A tyrosine on one of the strands of the ribonuclease P protein component offered a binder both an aromatic ring to lean on and a hydroxyl to hydrogen-bond with. The site around it included a basic helix, a small nonpolar patch and loops with exposed backbone. Variants of a 71-residue minibinder were compared against this surface. All structures were modeled, so every effect on binding should be read as a prediction and not a measurement.

Target sequence: MSDALTLKEKREFSRAYKRGRSFVSPLLVTYVIKNNSNNLRYGITTGKKIGKAVQRNRARRVIRAAFYMLEGNLKQGYDIVFVARGKTPYVKSTEVLSCMQSHLKTAGLIIED

Starting binder: PPLFTDKEMDELYFDAFMEFNEFMDEFSGTIVDRAKKAGASPAIVKQVQKKLLELHIALRKQLREILEILD

Co-folded model of the target and the binder:
């Protein structure tokens, strides 16, 4: 359903890193930048220190699950990059959701009523 | 002339931020883990974590400035 809205190319991640706002928590780093479209897009990165493929896939799954819980309440026209941290694969998606929601609220992407 | 092509700069930003984020996570984890093993209270651990997050943000800004010199 939302797979068509994912970032694919390094330049899209680099733009968010270079010009985006960033938010840091023990479970998640978030970068946000406005794009030139009416779409909401996101990407997830995992580093080598997260672990092997199983841990990296788990990190992606918990972040994606948290994002899907918020997606309907987020403004369009933004690119978001989520960066997994070492503890991310070992927590529940609801723990990731808590910090993700805080980051996106501060960034102004949460639709207020 | 530019030192790097646009593609090379995109790759450098991507790689540098990936390495930086991984480094900060490991660095922060080491300090917090050692404080906990030494018996630091939850309040002290929380203060240390807050300062480490602030350091992460500050160093990220410096990393952007360094890469902009090359861009």

That tyrosine, target Tyr31, met Asn21 from the binder's first helix and Arg60 from its second. The first helix also set Phe14 and Phe17 against target Phe13 and Tyr17, and brought acidic side chains to target Lys49 and Arg85. The second ran from target Pro26 and Val24 toward Lys18. Each variant was judged against the reference, meaning the best binder up to that point.

Swapping histidine 56 to arginine, in the second helix, was predicted to impair binding. The histidine had rested on target Val24, whereas the variant could not be placed on the target with confidence. A long cation may have been a poor match for this nonpolar spot on a basic protein.

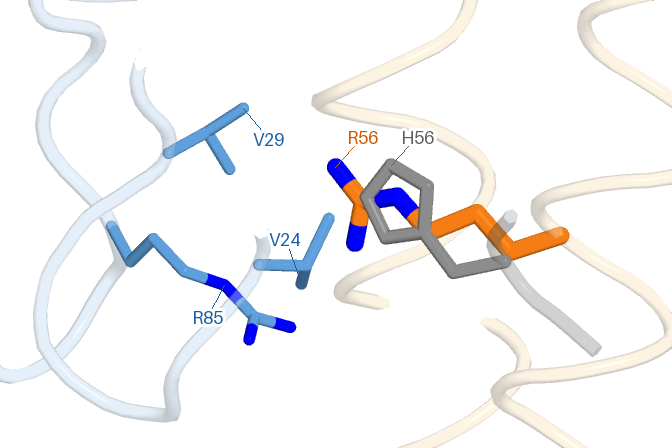
Histidine 56 to arginine near target Val24, Val29 and Arg85, with the old side chain gray, the new one orange and target residues blue. Throughout, dashed lines are the polar contacts of just the one model drawn; a bond that most other predictions lack is treated as absent in the text.

Changing glutamate 19 to aspartate, in the first helix, was predicted to be neutral, and the reference stood. The glutamate had only grazed target Lys48, and the shorter acid found no lasting partner, so there was apparently little to lose.

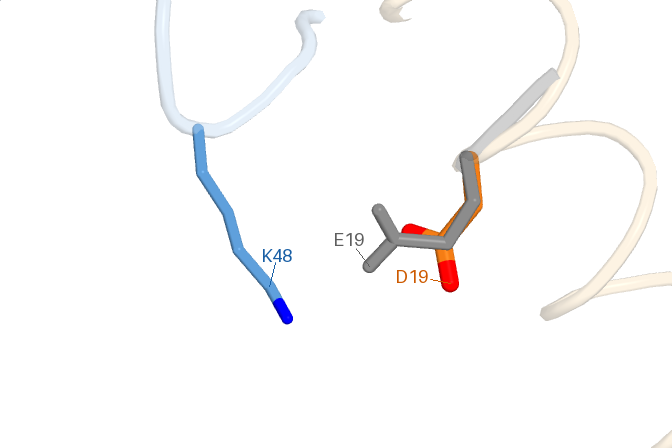
Glutamate 19 to aspartate beside target Lys48.

The swap of arginine 60 to asparagine was predicted to stabilize the complex greatly, and this variant became the reference. Arginine had hydrogen-bonded to target Ser22 while lying against Tyr31. Asparagine stayed against that tyrosine and hydrogen-bonded to it directly. A compact amide probably fitted the space better, and it also removed a positive charge facing a positively charged target.

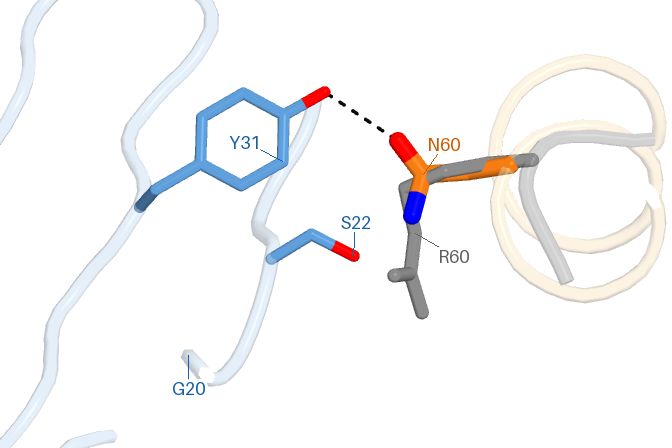
Arginine 60 to asparagine with target Gly20, Ser22 and Tyr31.

A variant combining asparagine 60 to valine with aspartate 71 to tryptophan was disfavored by the calculation. Valine could not hydrogen-bond to target Tyr31 and scarcely reached it, while tryptophan, at the binder's C-terminus, gave up a salt bridge to target Lys18. Either loss could have contributed.

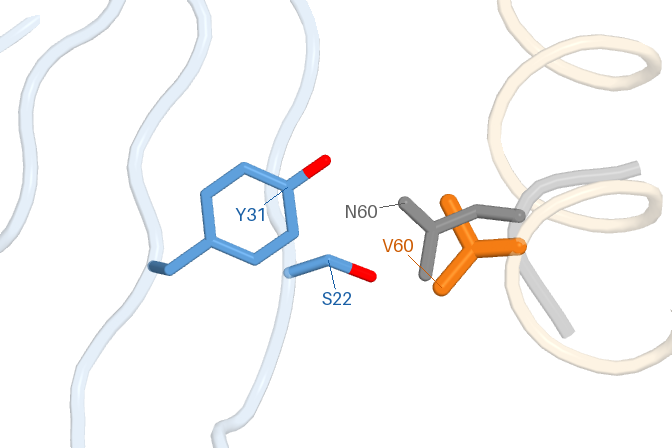
Asparagine 60 to valine next to target Ser22 and Tyr31.

Converting aspartate 25 to tyrosine, in the first helix, was predicted to be strongly deleterious. Aspartate had formed a salt bridge with target Arg85 and a hydrogen bond to the backbone of Gly86. Tyrosine lay across both residues and bonded to the backbone of target Lys87 instead, suggesting that a large ring could not reproduce the close polar fit to this loop.

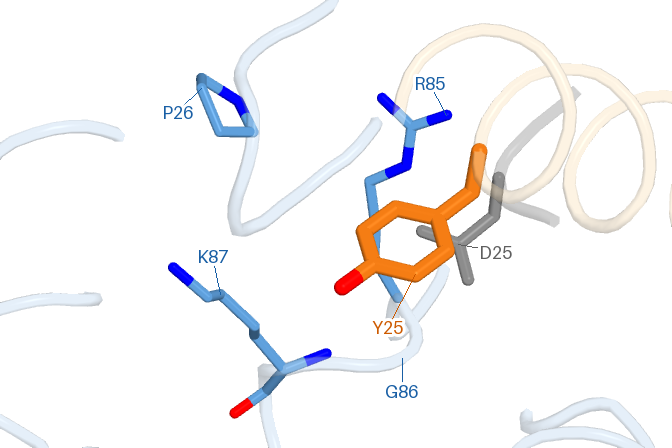
Aspartate 25 to tyrosine among target Pro26, Arg85, Gly86 and Lys87.

The calculation neither favored nor disfavored aspartate 71 to glycine, and the swap was not kept. The salt bridge to target Lys18 gave way to a glancing contact. An ion pair at a chain end, probably mobile and well solvated, seemed to be worth little.

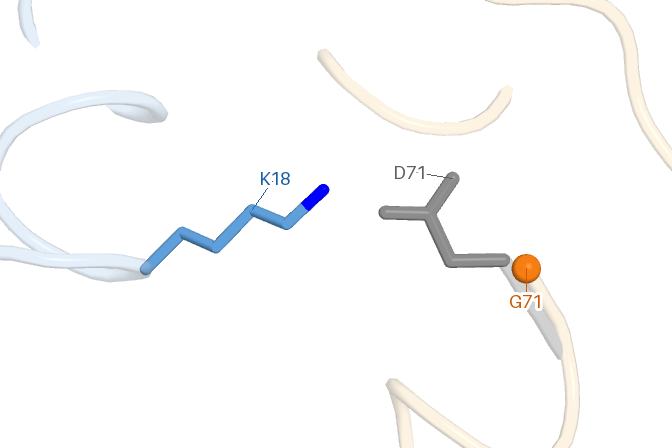
Aspartate 71 to glycine beside target Lys18.

Changing arginine 64 to glutamate, in the second helix, was predicted to destabilize the complex severely. Arginine had lain along target Lys18 and hydrogen-bonded to the backbone of Tyr17, Lys18 and Gly20, where the target helix ended. Glutamate kept only a faint contact with the lysine. Carbonyls exposed at a helix end call for hydrogen-bond donors, and a carboxylate has none, which likely explained the penalty.

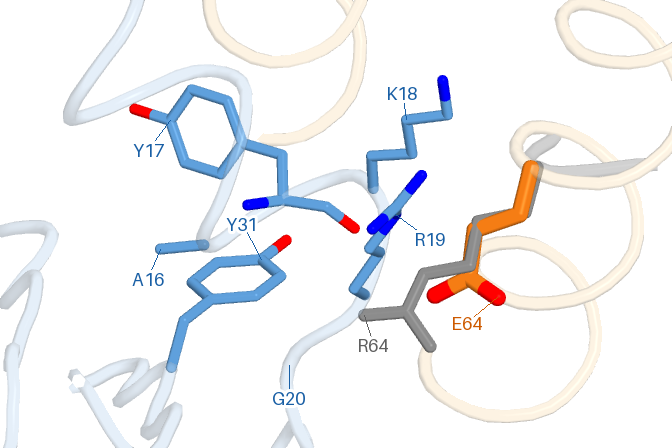
Arginine 64 to glutamate with target Ala16 through Gly20 and Tyr31.

Trimming aspartate 10 to glycine was predicted to impair binding. The aspartate had touched target Arg11 and Ser14 and hydrogen-bonded to the serine, which glycine could engage only through its backbone. The cost may have come from losing an acid beside a basic residue, or from glycine loosening the binder's first helix.

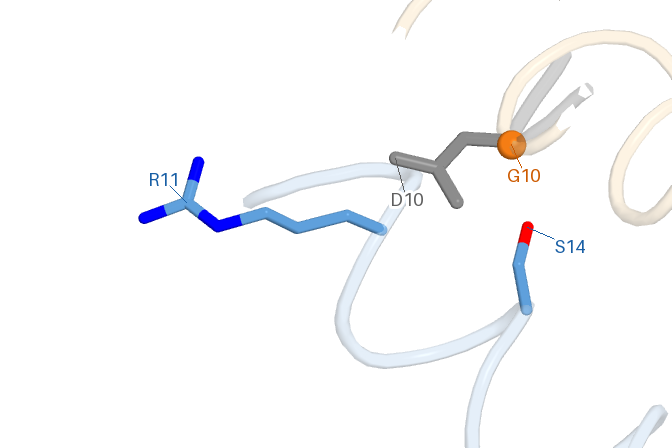
Aspartate 10 to glycine near target Arg11 and Ser14.

Swapping aspartate 25 to serine was predicted to be neutral, leaving the reference unchanged. Serine lost the salt bridge but still touched target Arg85 and still bonded to the Gly86 backbone. Set beside the tyrosine variant, this implied that small size and the backbone hydrogen bond mattered more than charge.

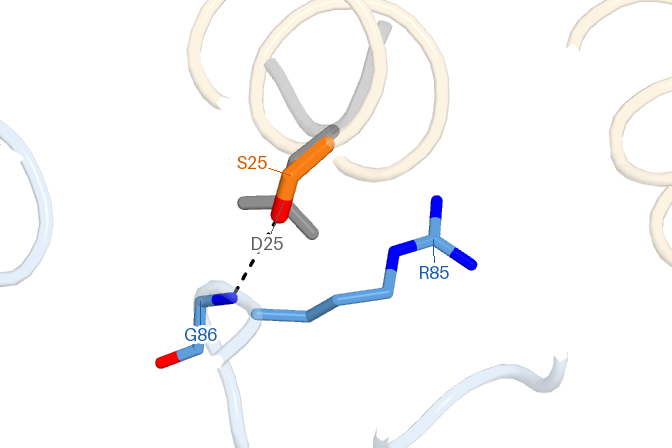
Aspartate 25 to serine with target Arg85 and Gly86.

Together, tyrosine 13 to threonine and arginine 64 to glutamine were predicted to improve binding, and both passed into the new reference. Threonine, in the first helix, kept the tyrosine's contact with target Ser14 but released Lys18. Glutamine still donated hydrogen bonds to the backbone of target Tyr17 and Gly20, now without a positive charge, and binder Phe14 gained contact with target Tyr17. The benefit could not be assigned to either swap alone.

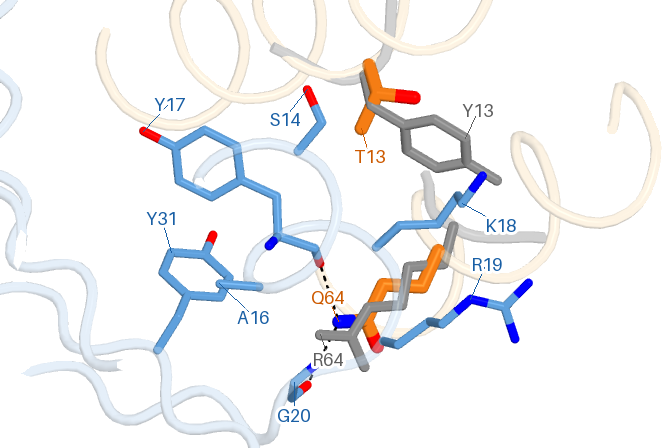
Tyrosine 13 to threonine and arginine 64 to glutamine around target Ser14, Tyr17, Lys18 and Gly20.

Pairing histidine 56 to tyrosine with glutamine 64 to tyrosine was strongly disfavored by the calculation. Binder Tyr56 reached beyond target Val24 to Val29 and Arg85, while binder Tyr64 stayed on target Lys18 but lost the hydrogen bonds to the nearby backbone. That loss echoed the glutamate variant at position 64, although added bulk at 56 may also have counted.

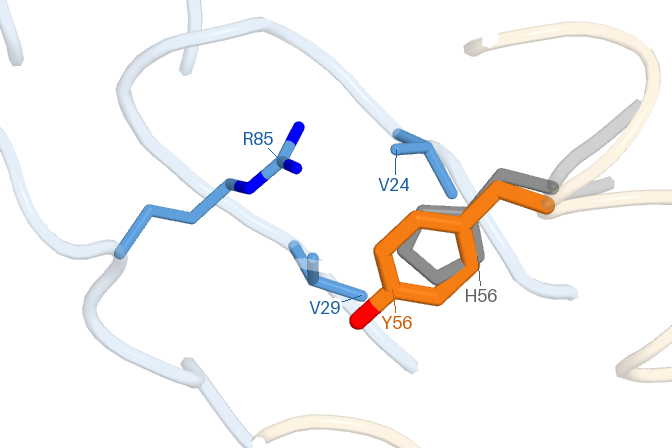
Histidine 56 to tyrosine among target Val24, Val29 and Arg85.

The swap of phenylalanine 17 to isoleucine was predicted to destabilize the complex. The ring had spanned target Tyr17, Lys18 and Tyr31. Isoleucine reached only the tyrosines, and binder Asn21 lost touch with target Val83. A broad, flat ring seemed to fill this aromatic surface better than a branched aliphatic group.

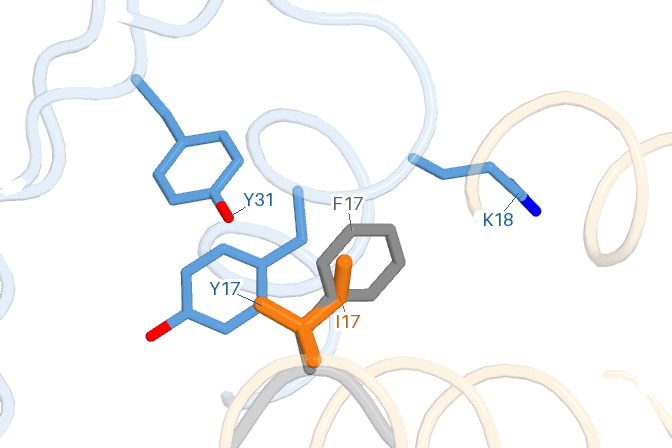
Phenylalanine 17 to isoleucine against target Tyr17, Lys18 and Tyr31.

A variant carrying aspartate 10 to leucine and glutamine 64 to tyrosine was predicted to impair binding severely. In the reference, the aspartate had met target Arg11 and Ser14, and the glutamine had bonded to the end of the same helix. No reliable arrangement emerged for the variant, so its contacts could not explain the result.

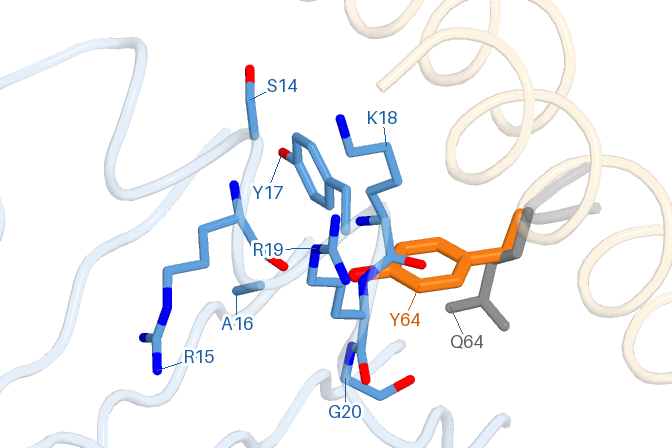
Glutamine 64 to tyrosine, overlaid on the reference pose, near target Ser14 through Gly20.

Combining phenylalanine 14 to aspartate with glutamate 26 to glutamine was predicted to be deleterious. The phenylalanine had nestled among target Lys10, Phe13, Tyr17 and Thr45. Of these, aspartate kept only Lys10, now in a salt bridge. Farther along the first helix, glutamine gave up the ion pair with target Lys49. Lost nonpolar burial was a plausible cause, though the swaps were not separated.

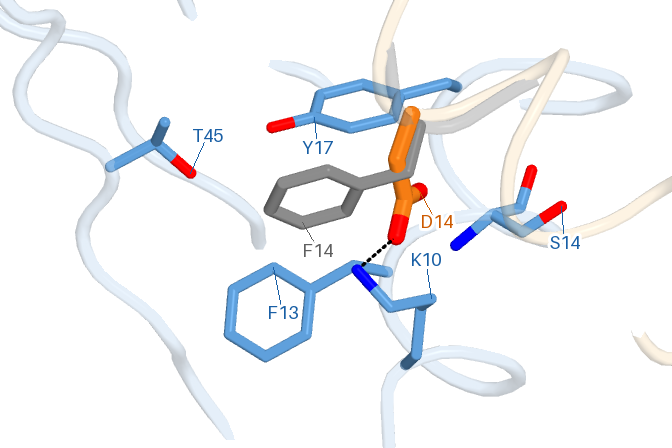
Phenylalanine 14 to aspartate with target Lys10, Phe13, Ser14, Tyr17 and Thr45.

The calculation heavily disfavored phenylalanine 14 to glutamine together with phenylalanine 17 to aspartate. These rings had covered target Phe13, Tyr17 and Tyr31, and with polar groups in their place the model gave no trustworthy binding geometry. The pair had probably formed the hydrophobic center of the interface.

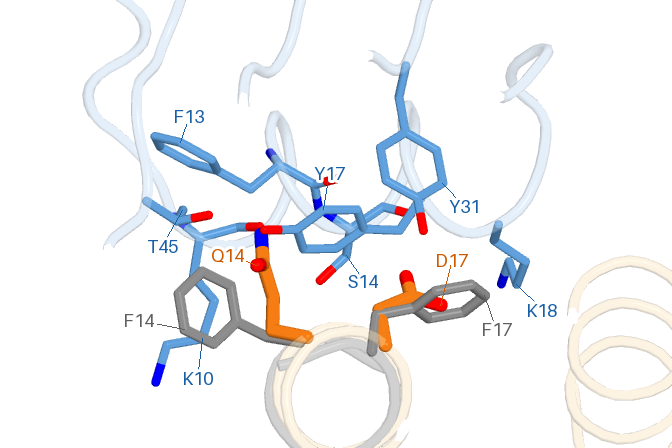
Phenylalanine 14 to glutamine and phenylalanine 17 to aspartate, overlaid on the reference pose, near target Phe13, Tyr17 and Tyr31.

Changing glutamate 11 to tyrosine and methionine 18 to threonine was predicted to leave binding about the same, and neither swap was retained. Tyrosine settled against target Lys10, which glutamate had merely brushed. Threonine lost methionine's contact with target Thr45 and only skimmed Tyr17. The effects may have been small or may have canceled.

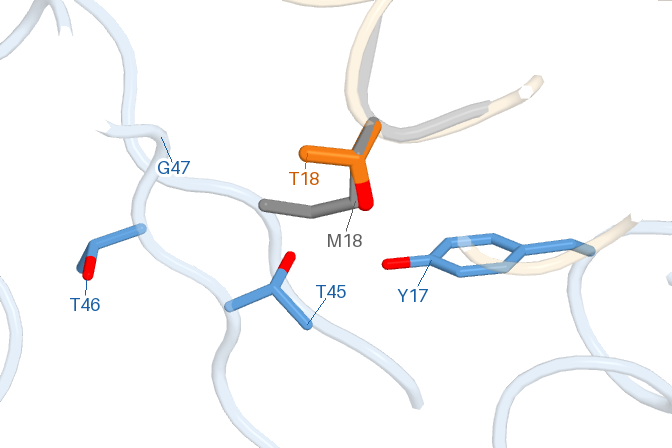
Methionine 18 to threonine near target Tyr17, Thr45, Thr46 and Gly47.

Aspartate 25 to methionine, made alongside leucine 53 to tyrosine, was predicted to destabilize the complex greatly. Methionine touched target Lys49, Ile50 and Arg85 but made neither the salt bridge nor the Gly86 backbone bond, consistent with a need for a small polar group there. Tyrosine, in the second helix, met target Val24, Ser25 and Pro26 as leucine had, though its bulk may have added to the penalty.

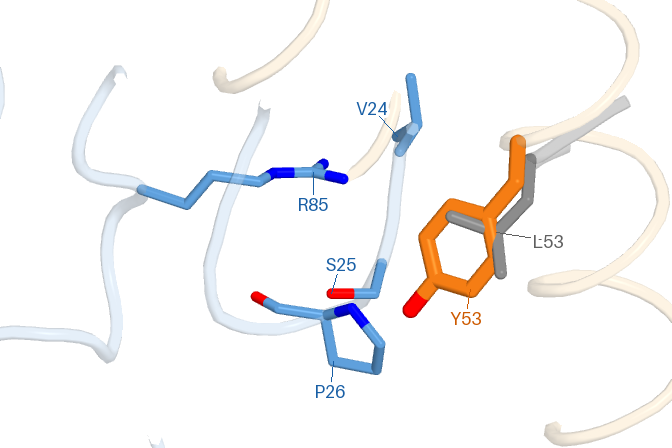
Leucine 53 to tyrosine beside target Val24, Ser25, Pro26 and Arg85.

Reversing a charge, glutamate 26 to arginine, was predicted to be neutral, and the reference kept its glutamate. A salt bridge with target Lys49 became a close approach of like charges. The tolerance suggested that these flexible side chains could adjust in solvent and that their pairing had contributed little.

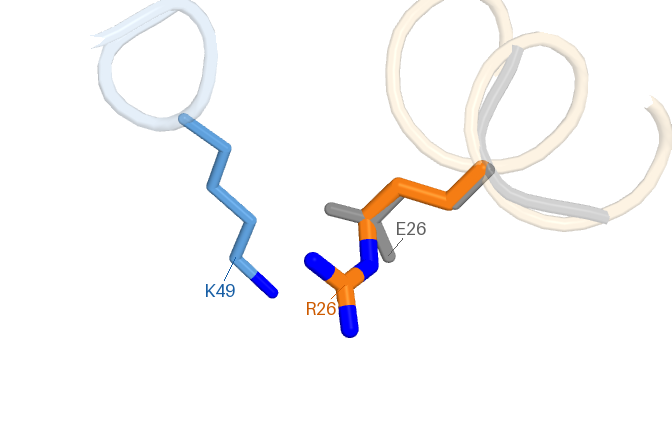
Glutamate 26 to arginine next to target Lys49.

Shortening leucine 53 to alanine was favored by the calculation, and the swap was kept. Leucine had covered target Val24, Ser25 and Pro26, whereas alanine touched only Val24. Elsewhere, binder Asp71 gained contact with target Lys18, and binder Asn60 lost a hydrogen bond to target Ser22. These contacts did not readily explain the gain, although a smaller side chain may have let the helix sit more comfortably.

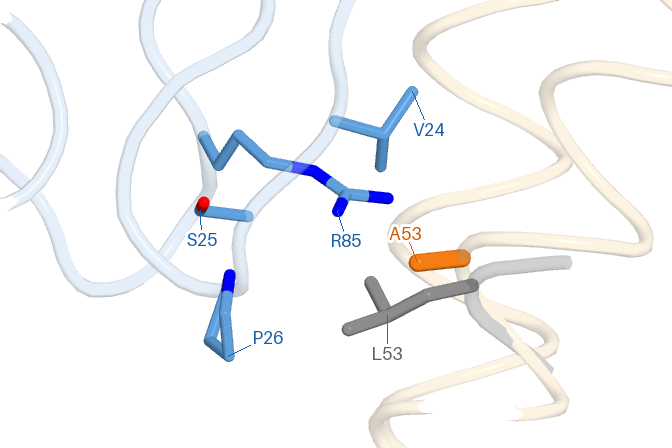
Leucine 53 to alanine with target Val24, Ser25, Pro26 and Arg85.

This variant was the best overall, carrying tyrosine 13 to threonine, leucine 53 to alanine, arginine 60 to asparagine and arginine 64 to glutamine. It was predicted to bind far better than the starting design, and its interface was modeled with confidence.

Final binder: PPLFTDKEMDELTFDAFMEFNEFMDEFSGTIVDRAKKAGASPAIVKQVQKKLAELHIALNKQLQEILEILD

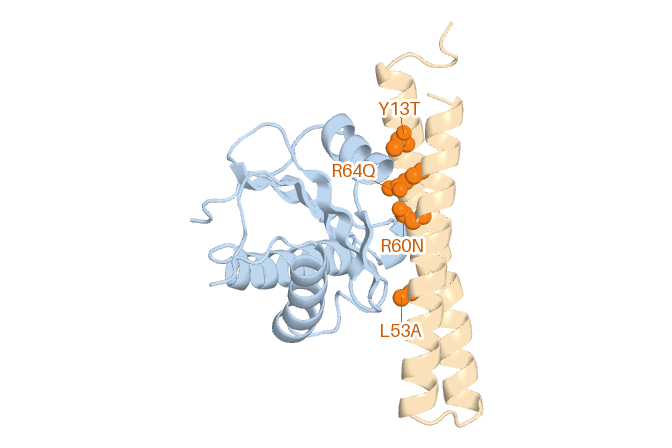
The whole final complex, with the target pale blue, the binder pale orange and side chains that differ from the start as orange spheres.

The predictions favored a binder with an aromatic center flanked by well-placed hydrogen bonds. Phenylalanines at binder positions 14 and 17 covered target Phe13, Tyr17 and Tyr31. Around them, the preferred groups were a short amide at 60 for target Tyr31, a flexible donor such as glutamine at 64 for the end of the target helix, and aspartate or serine at 25 for the target's Gly86 backbone. The calculation also preferred aspartate at 10, histidine at 56 and a small residue at 53, while threonine at 13 was tested only alongside glutamine at 64. Despite the target's positive charge, the salt bridges from binder positions 25, 26 and 71 each appeared dispensable. The changes to avoid, on these predictions, were polar replacements for the central rings, extra bulk near target Val24 and Arg85, and side chains that abandoned the hydrogen bonds to the target's exposed backbone.